# Nanobody mutations against a winged helix-turn-helix regulator

The target was a winged helix-turn-helix transcriptional regulator, possibly a single domain of the protein.

Target sequence: MVDRLANQVDKEARDLAVLRAVVAEGPIGIVRLSDRTDLPEHKVRYSLRMLENDGLVQPTPSGAVPADDIEDQVAAIDDGIDRLIDRIRSMQDVL

Starting nanobody (VHH), numbered sequentially along the chain: QVQLQESGGGLVQAGGSLRLSCAAAGRTLVLYDVGWFRQAPGKEREFVGTMDFLGRTTYYADSVKGRFIISRDNAKNTVYLQMNSLKPEDTAVYYCAARHFLRVKTGKYDYWGQGTQVTVSS

All structures, and all verdicts on whether binding rose, fell or held, were computed rather than measured.

## CDR loops along the target's helices

The first mutant, K105F, scored about level with the starting nanobody. In CDR3, the binder's K105 had only grazed target V23, A24 and G26, and the phenylalanine just brushed V23. Neither side chain was much engaged, which may be why trading a charge for an aromatic ring mattered so little. The starting design remained the incumbent, the best so far and the parent of the next mutant.

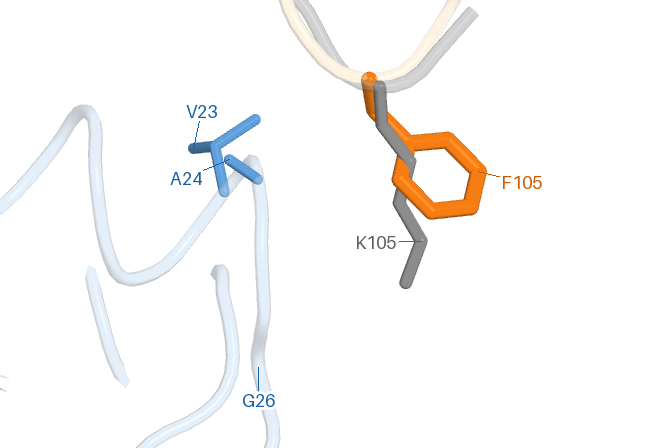
K105F near target V23, A24 and G26, with the old side chain in gray, the new one in orange and the target's residues in blue. Dashes in these pictures mark polar contacts in a single prediction; a bond that most other predictions lack is treated as absent in the text.

F53L+H100R came out behind in the prediction and was dropped. The binder's F53, in CDR2, had rested against target L16 and R20, while H100, in CDR3, had packed on target V74 and hydrogen-bonded to D78. The mutant could not be placed reliably, so its contacts were unknown. Arginine might have paired with the aspartate, but its long, charged side chain may have suited the neighboring valine poorly. Either mutation could have been responsible.

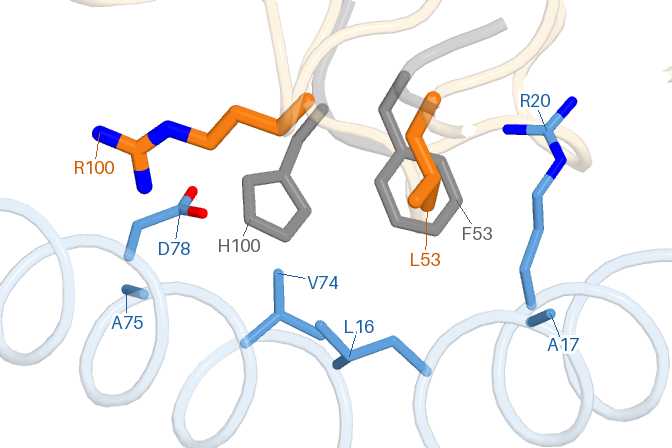
H100R and F53L, with target L16, A17, R20, V74, A75 and D78.

T28S was predicted to be harmless, with no gain to justify keeping it. The binder's T28, in CDR1, had packed against target I85. Serine, which lacks threonine's methyl group, only skimmed target D82 and I85, and the hydrogen bond from binder Y32 to target D78 also disappeared. Neither lost contact seemed essential.

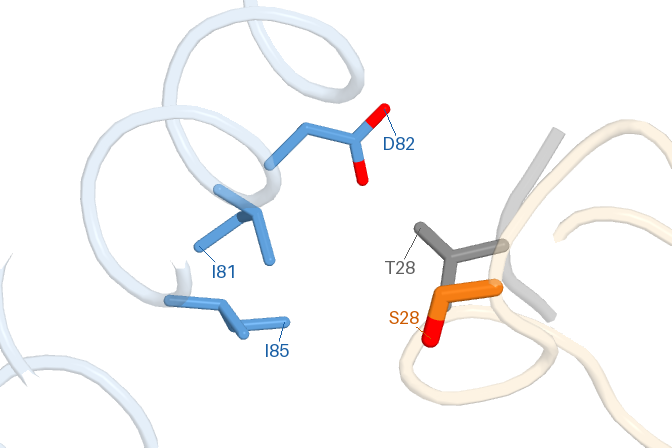
T28S beside target I81, D82 and I85.

Computed binding went down with G26P+F101N, and the incumbent stayed. The binder's G26 had made only glancing contact with target D82, but F101 in CDR3 had lain against target L16, L19 and R20. No dependable pose emerged for the mutant. A small polar amide would cover those leucines poorly, and proline restricts the backbone where glycine leaves it free, so both mutations were plausible causes.

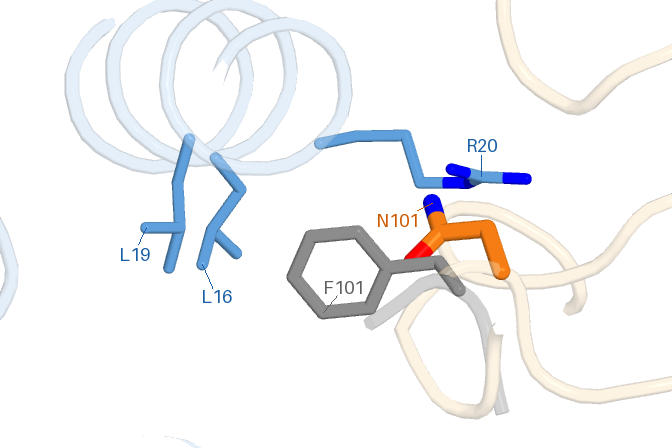
F101N with target L16, L19 and R20.

L54E+L102Q also scored below the incumbent and was set aside. In CDR2, binder L54 had packed on target A17. In CDR3, L102 had sat among target L19, V23, I70 and V74, a hydrophobic patch that drew on separate stretches of the chain. The mutant's placement was uncertain. Burying a glutamine amide there without hydrogen-bond partners would probably be costly, although its effect could not be separated from that of the new glutamate.

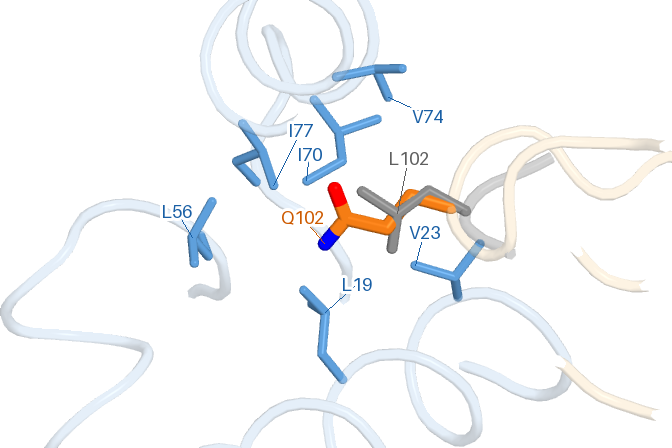
L102Q, laid onto the earlier design's pose, among target L19, V23, L56, I70, V74 and I77.

Predicted affinity fell for R27N+V104Y, which was not kept. The binder's R27, in CDR1, had packed on target D78 and formed salt bridges with D78, D79 and D82. Its V104, in CDR3, had fitted against target R20 and A24. The model found no trustworthy arrangement for the mutant. Asparagine has neither the charge nor the reach of arginine, and tyrosine may have been too bulky for the valine's place.

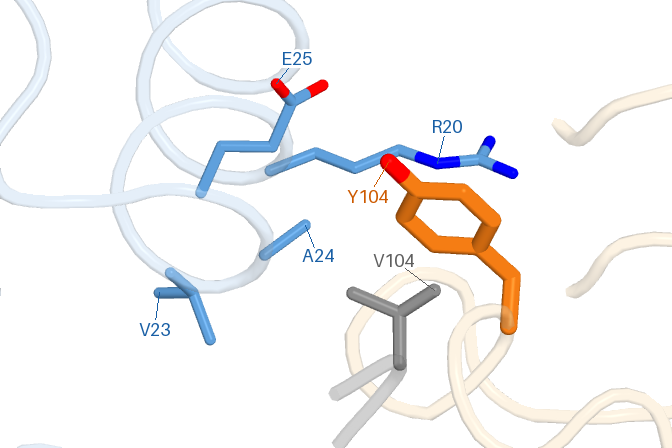
V104Y next to target R20, V23, A24 and E25.

L31E was predicted to be harmful and was discarded. The binder's L31, in CDR1, had packed against target I77 and I81, and with glutamate there the complex was no longer well defined. This single mutation put a carboxylate against hydrophobic side chains and close to target D78. The cost of shedding its water, along with charge repulsion, offered a likely explanation.

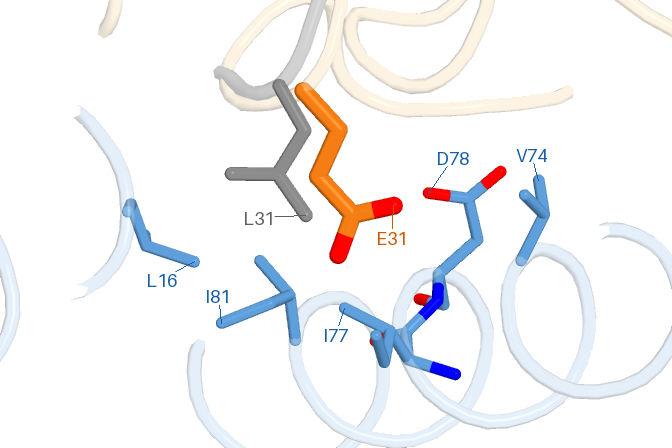
L31E, laid onto the earlier design's pose, with target L16, V74, I77, D78 and I81.

## Around target R20 and D78

F53Q came out ahead in the prediction and became the incumbent. Where the binder's phenylalanine had packed on target L16 and R20, glutamine made a hydrogen bond to R20. An arginine offers both a flat surface for packing and hydrogen-bond donors, and the result suggested that this CDR2 position could profit from engaging its polar end. Contact with target L16 from here appeared dispensable.

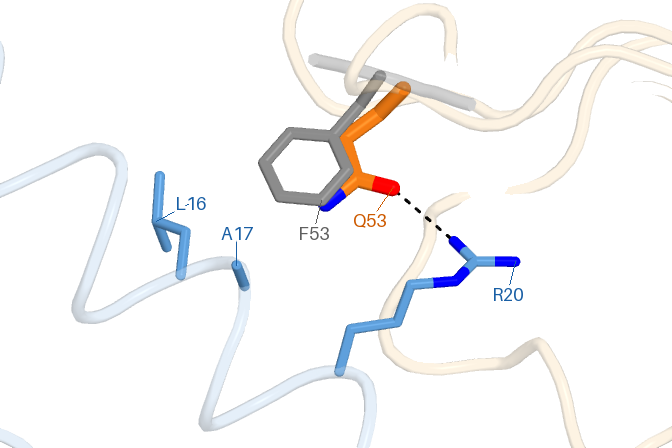
F53Q facing target L16, A17 and R20.

T28R+D52Y+K105V scored far below the new incumbent and went no further. Binder T28 had packed on target I85, D52 in CDR2 had lightly touched target R20, and K105 had skirted target V23, A24 and G26. The mutant had no credible docked position, and such modest contacts did not readily explain so large a drop. Added bulk at binder positions 28 and 52, or the loss of a negative charge near target R20, might have contributed.

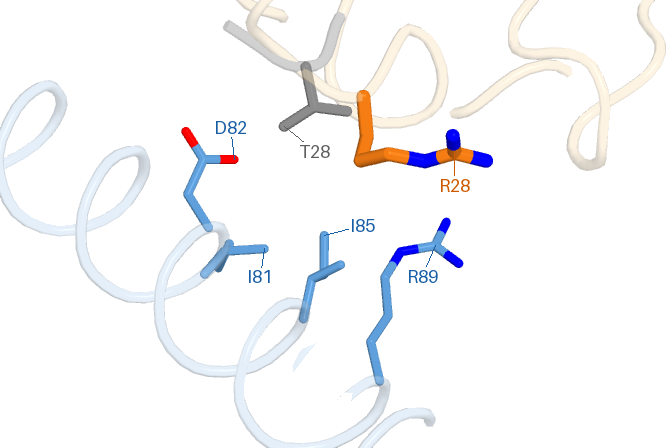
T28R with target I81, D82, I85 and R89.

With T28N+Y32S+F101Y, computed binding went down sharply, leaving the incumbent in place. The original binder residues had supplied packing on target I85 from T28, a hydrogen bond to target D78 from Y32, and packing on target L16, L19 and R20 from F101. What replaced these contacts could not be modelled with confidence. Serine removed a large ring from CDR1, and tyrosine brought a hydroxyl toward a leucine-rich surface, but the blame could not be apportioned.

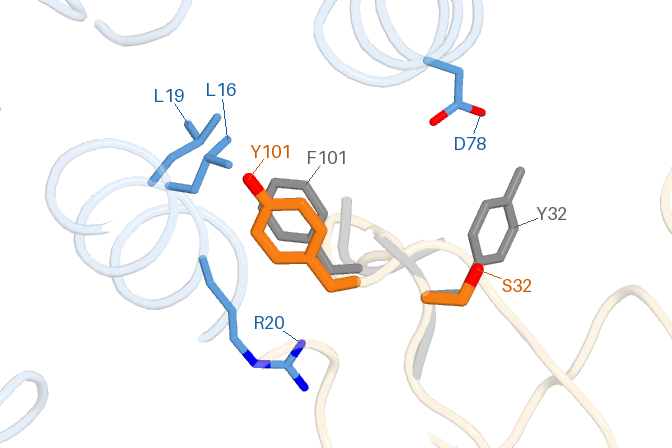
F101Y and Y32S, laid onto the earlier design's pose, with target L16, L19, R20 and D78.

Y32L alone was predicted to be very harmful and was rejected. Leucine could not reproduce the hydrogen bond from binder Y32 to target D78, and the mutant did not settle into a reliable pose. That bond was an incomplete explanation, however, because T28S had lost it at no evident cost. The flat ring may have helped shape the binder's loops, or a purely aliphatic side chain may have been ill suited beside the aspartate.

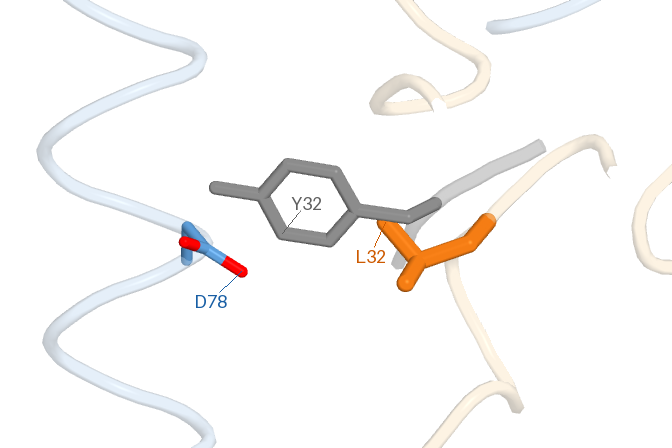
Y32L near target D78.

K105R left predicted affinity essentially unchanged and was not carried forward. Unlike the loosely engaged lysine, the binder's arginine hydrogen-bonded to the backbone of target V23, A24 and G26 and packed on A24 and E25. Binder L31 also gained packing on target L16, as did binder D52 and Q53 on target R20. Against this, L31 lost target I77, Y32 lost its bond to target D78, and H100 lost its packing on target V74. The gains and losses may have cancelled, a reminder that a better-connected side chain need not improve the whole design.

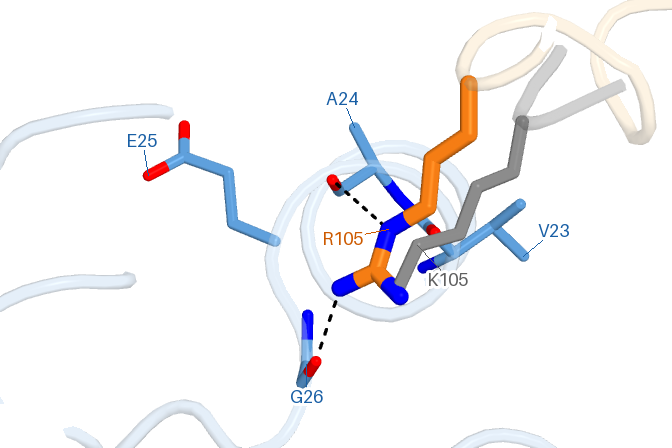
K105R alongside target V23, A24, E25 and G26.

Q53E came out behind in the prediction, so glutamine stayed. Binder Q53 had hydrogen-bonded to target R20, and a glutamate might have been expected to turn this into a salt bridge, yet the mutant's pose was unresolved. Binder D33 had paired with that arginine in the starting design, and D52 lay close by. Another carboxylate may have crowded an already acidic part of the binder, making a neutral partner preferable.

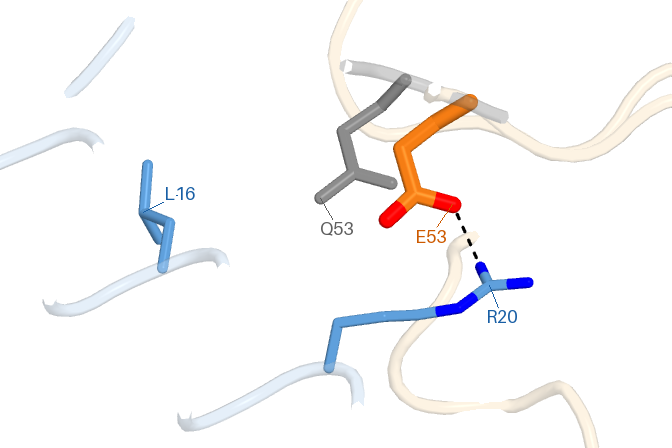
Q53E with target L16 and R20.

## CDR1 and the target's aspartate cluster

Predicted affinity fell steeply with R27P, and the mutant was dropped. The binder's R27 had packed on target D78 and made salt bridges to D78, D79 and D82, whereas the proline variant could not be positioned with any certainty. Losing the positive charge opposite this cluster was a likely cause, though proline could also have distorted CDR1.

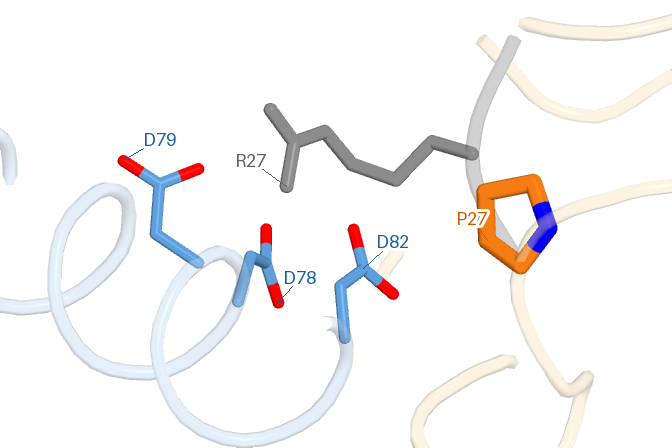
R27P opposite target D78, D79 and D82.

R27Q+R103V likewise scored far below the incumbent and was not retained. It removed the binder's salt bridges from R27 to the target aspartates and from R103, in CDR3, to target E71. No convincing complex was obtained. Glutamine can donate hydrogen bonds but cannot balance a charge. Every mutant lacking R27 had fared worse, consistent with a need for a cation there, while the share due to R103V remained unknown.

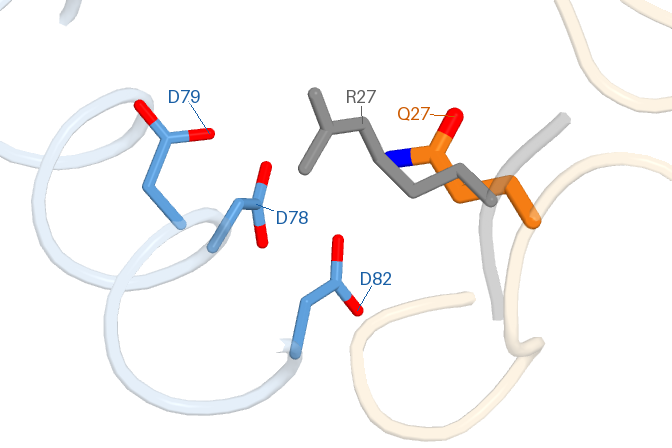
R27Q opposite target D78, D79 and D82.

## CDR3 and the hydrophobic surface

Y32H+Q53Y+H100F scored above the incumbent and replaced it. Binder H32 made no persistent target contact, giving up the tyrosine's bond to target D78. Binder Y53 packed on target R20 where glutamine had hydrogen-bonded. At binder position 100, histidine had packed on target V74 and bonded to D78, while phenylalanine spread across V74, I77, D78 and I81.

The pose shifted as well. Binder F101 gained a backbone hydrogen bond to target R20, and L102 gained packing on the same arginine. Binder R27 moved its packing from target D78 to D82 and lost its salt bridge to D79, while binder L31 lost contact with target I77. Broader hydrophobic coverage was an appealing explanation for the gain, but this mutant alone could not credit any one mutation.

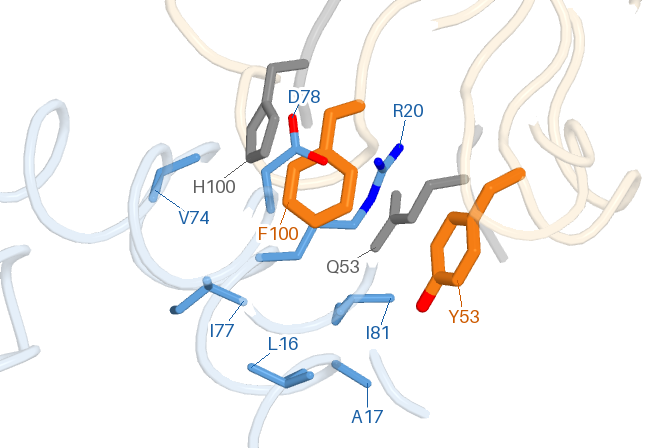
H100F and Q53Y, with target L16, A17, R20, V74, I77, D78 and I81.

F100H+T106S came out far behind in the prediction and was discarded. The restored binder histidine packed on target V74 and hydrogen-bonded to D78 but did not cover I77 and I81. In CDR3, T106 had only brushed target E71, and serine made no lasting contact. As the pose moved, binder R27 regained packing on target D78 and the salt bridge to D79, and added a bond to the D78 backbone. Binder F101 lost its packing on target L16 and its backbone bond to R20, and L102 came away from R20. The added polar contacts apparently failed to compensate.

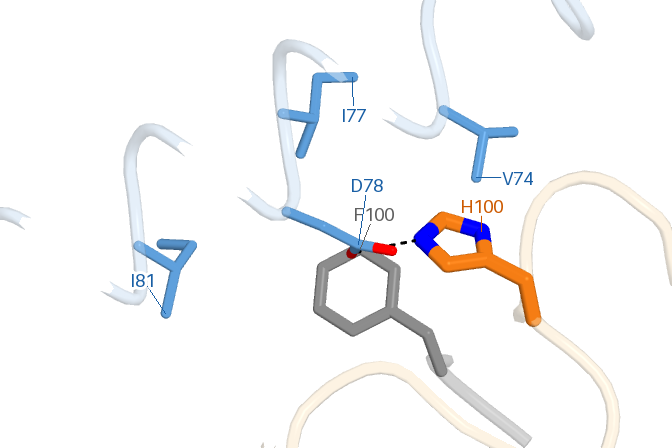
F100H, from the mutant that also carried T106S, with target V74, I77, D78 and I81.

F100H on its own sent computed binding far down, so the incumbent kept its phenylalanine. Histidine again traded broad packing for contact with target V74 and a hydrogen bond to D78, and the pose again shifted. Binder R27 made the same gains at target D78 and D79 but lost packing on D82, while binder L102 lost target R20 and I77. This reversion isolated position 100 and showed that T106S was not needed for a large drop. In this background, a nonpolar ring covering the target's isoleucines appeared to be worth much more than a hydrogen bond to its aspartate.

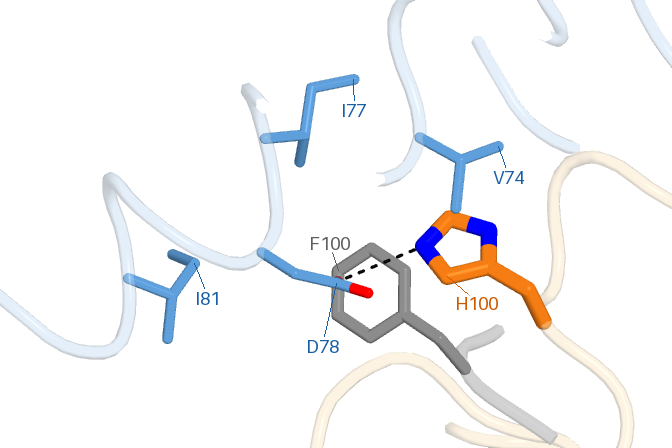
F100H alone, with target V74, I77, D78 and I81.

L54A+F101L was predicted to be helpful and became the incumbent. Binder L54 no longer made consistent contact with the target, and neither did alanine. Binder L101, like the phenylalanine before it, packed on target L16 and R20 and kept the backbone hydrogen bond to R20. Elsewhere, binder R27 gained packing on target I81. These nearly unchanged contacts did little to explain the gain, and neither mutation was tested alone, but position 101 evidently did not require an aromatic ring.

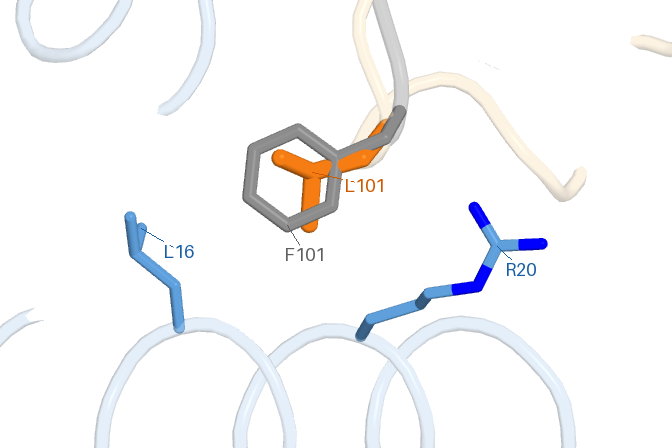
F101L against target L16 and R20.

## The interface as a whole

The best design overall carried Y32H+F53Y+L54A+H100F+F101L relative to the starting nanobody. It scored far above the start, although its modelled interface was only moderately certain.

Final sequence: QVQLQESGGGLVQAGGSLRLSCAAAGRTLVLHDVGWFRQAPGKEREFVGTMDYAGRTTYYADSVKGRFIISRDNAKNTVYLQMNSLKPEDTAVYYCAARFLLRVKTGKYDYWGQGTQVTVSS

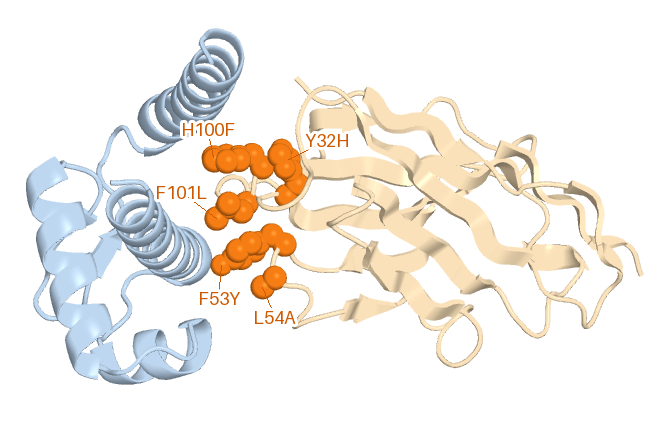
The whole final complex, with the target in pale blue, the binder in pale orange and the side chains that differ from the start as orange spheres.

The predictions favored a nonpolar CDR3 core laid across the target's helices. The clearest preference was for phenylalanine over histidine at binder position 100, covering target V74, I77, D78 and I81. Beside it, binder L101 packed on target L16 and R20, L102 spanned target L16, L19, R20, V74 and I77, and V104 met target R20 and A24. From CDR1, L31 added hydrophobic contact with target I81.

Around this core, the favored designs matched the target's charges. Binder R27 formed salt bridges with target D78 and D82, and R103 paired with target D78 and packed on V74. Target R20 was met by a salt bridge from binder D33 and by a neutral side chain at position 53, either a hydrogen-bonding glutamine or, alongside other mutations, a packing tyrosine. Binder R99 remained close to that arginine, a like-charge pairing that was never tested.

The predictions argued against glutamate at binder positions 31 and 53, against giving up R27, and against leucine at position 32, where the better designs had tyrosine or histidine. More tentatively, because the mutations came in combinations, they disfavored polar side chains at 101 and 102 and extra bulk at 104. Serine at 28 and phenylalanine or arginine at 105 made little difference. Overall, they favored covering the target's hydrophobic surface while keeping its charges paired, even at the price of some hydrogen bonds.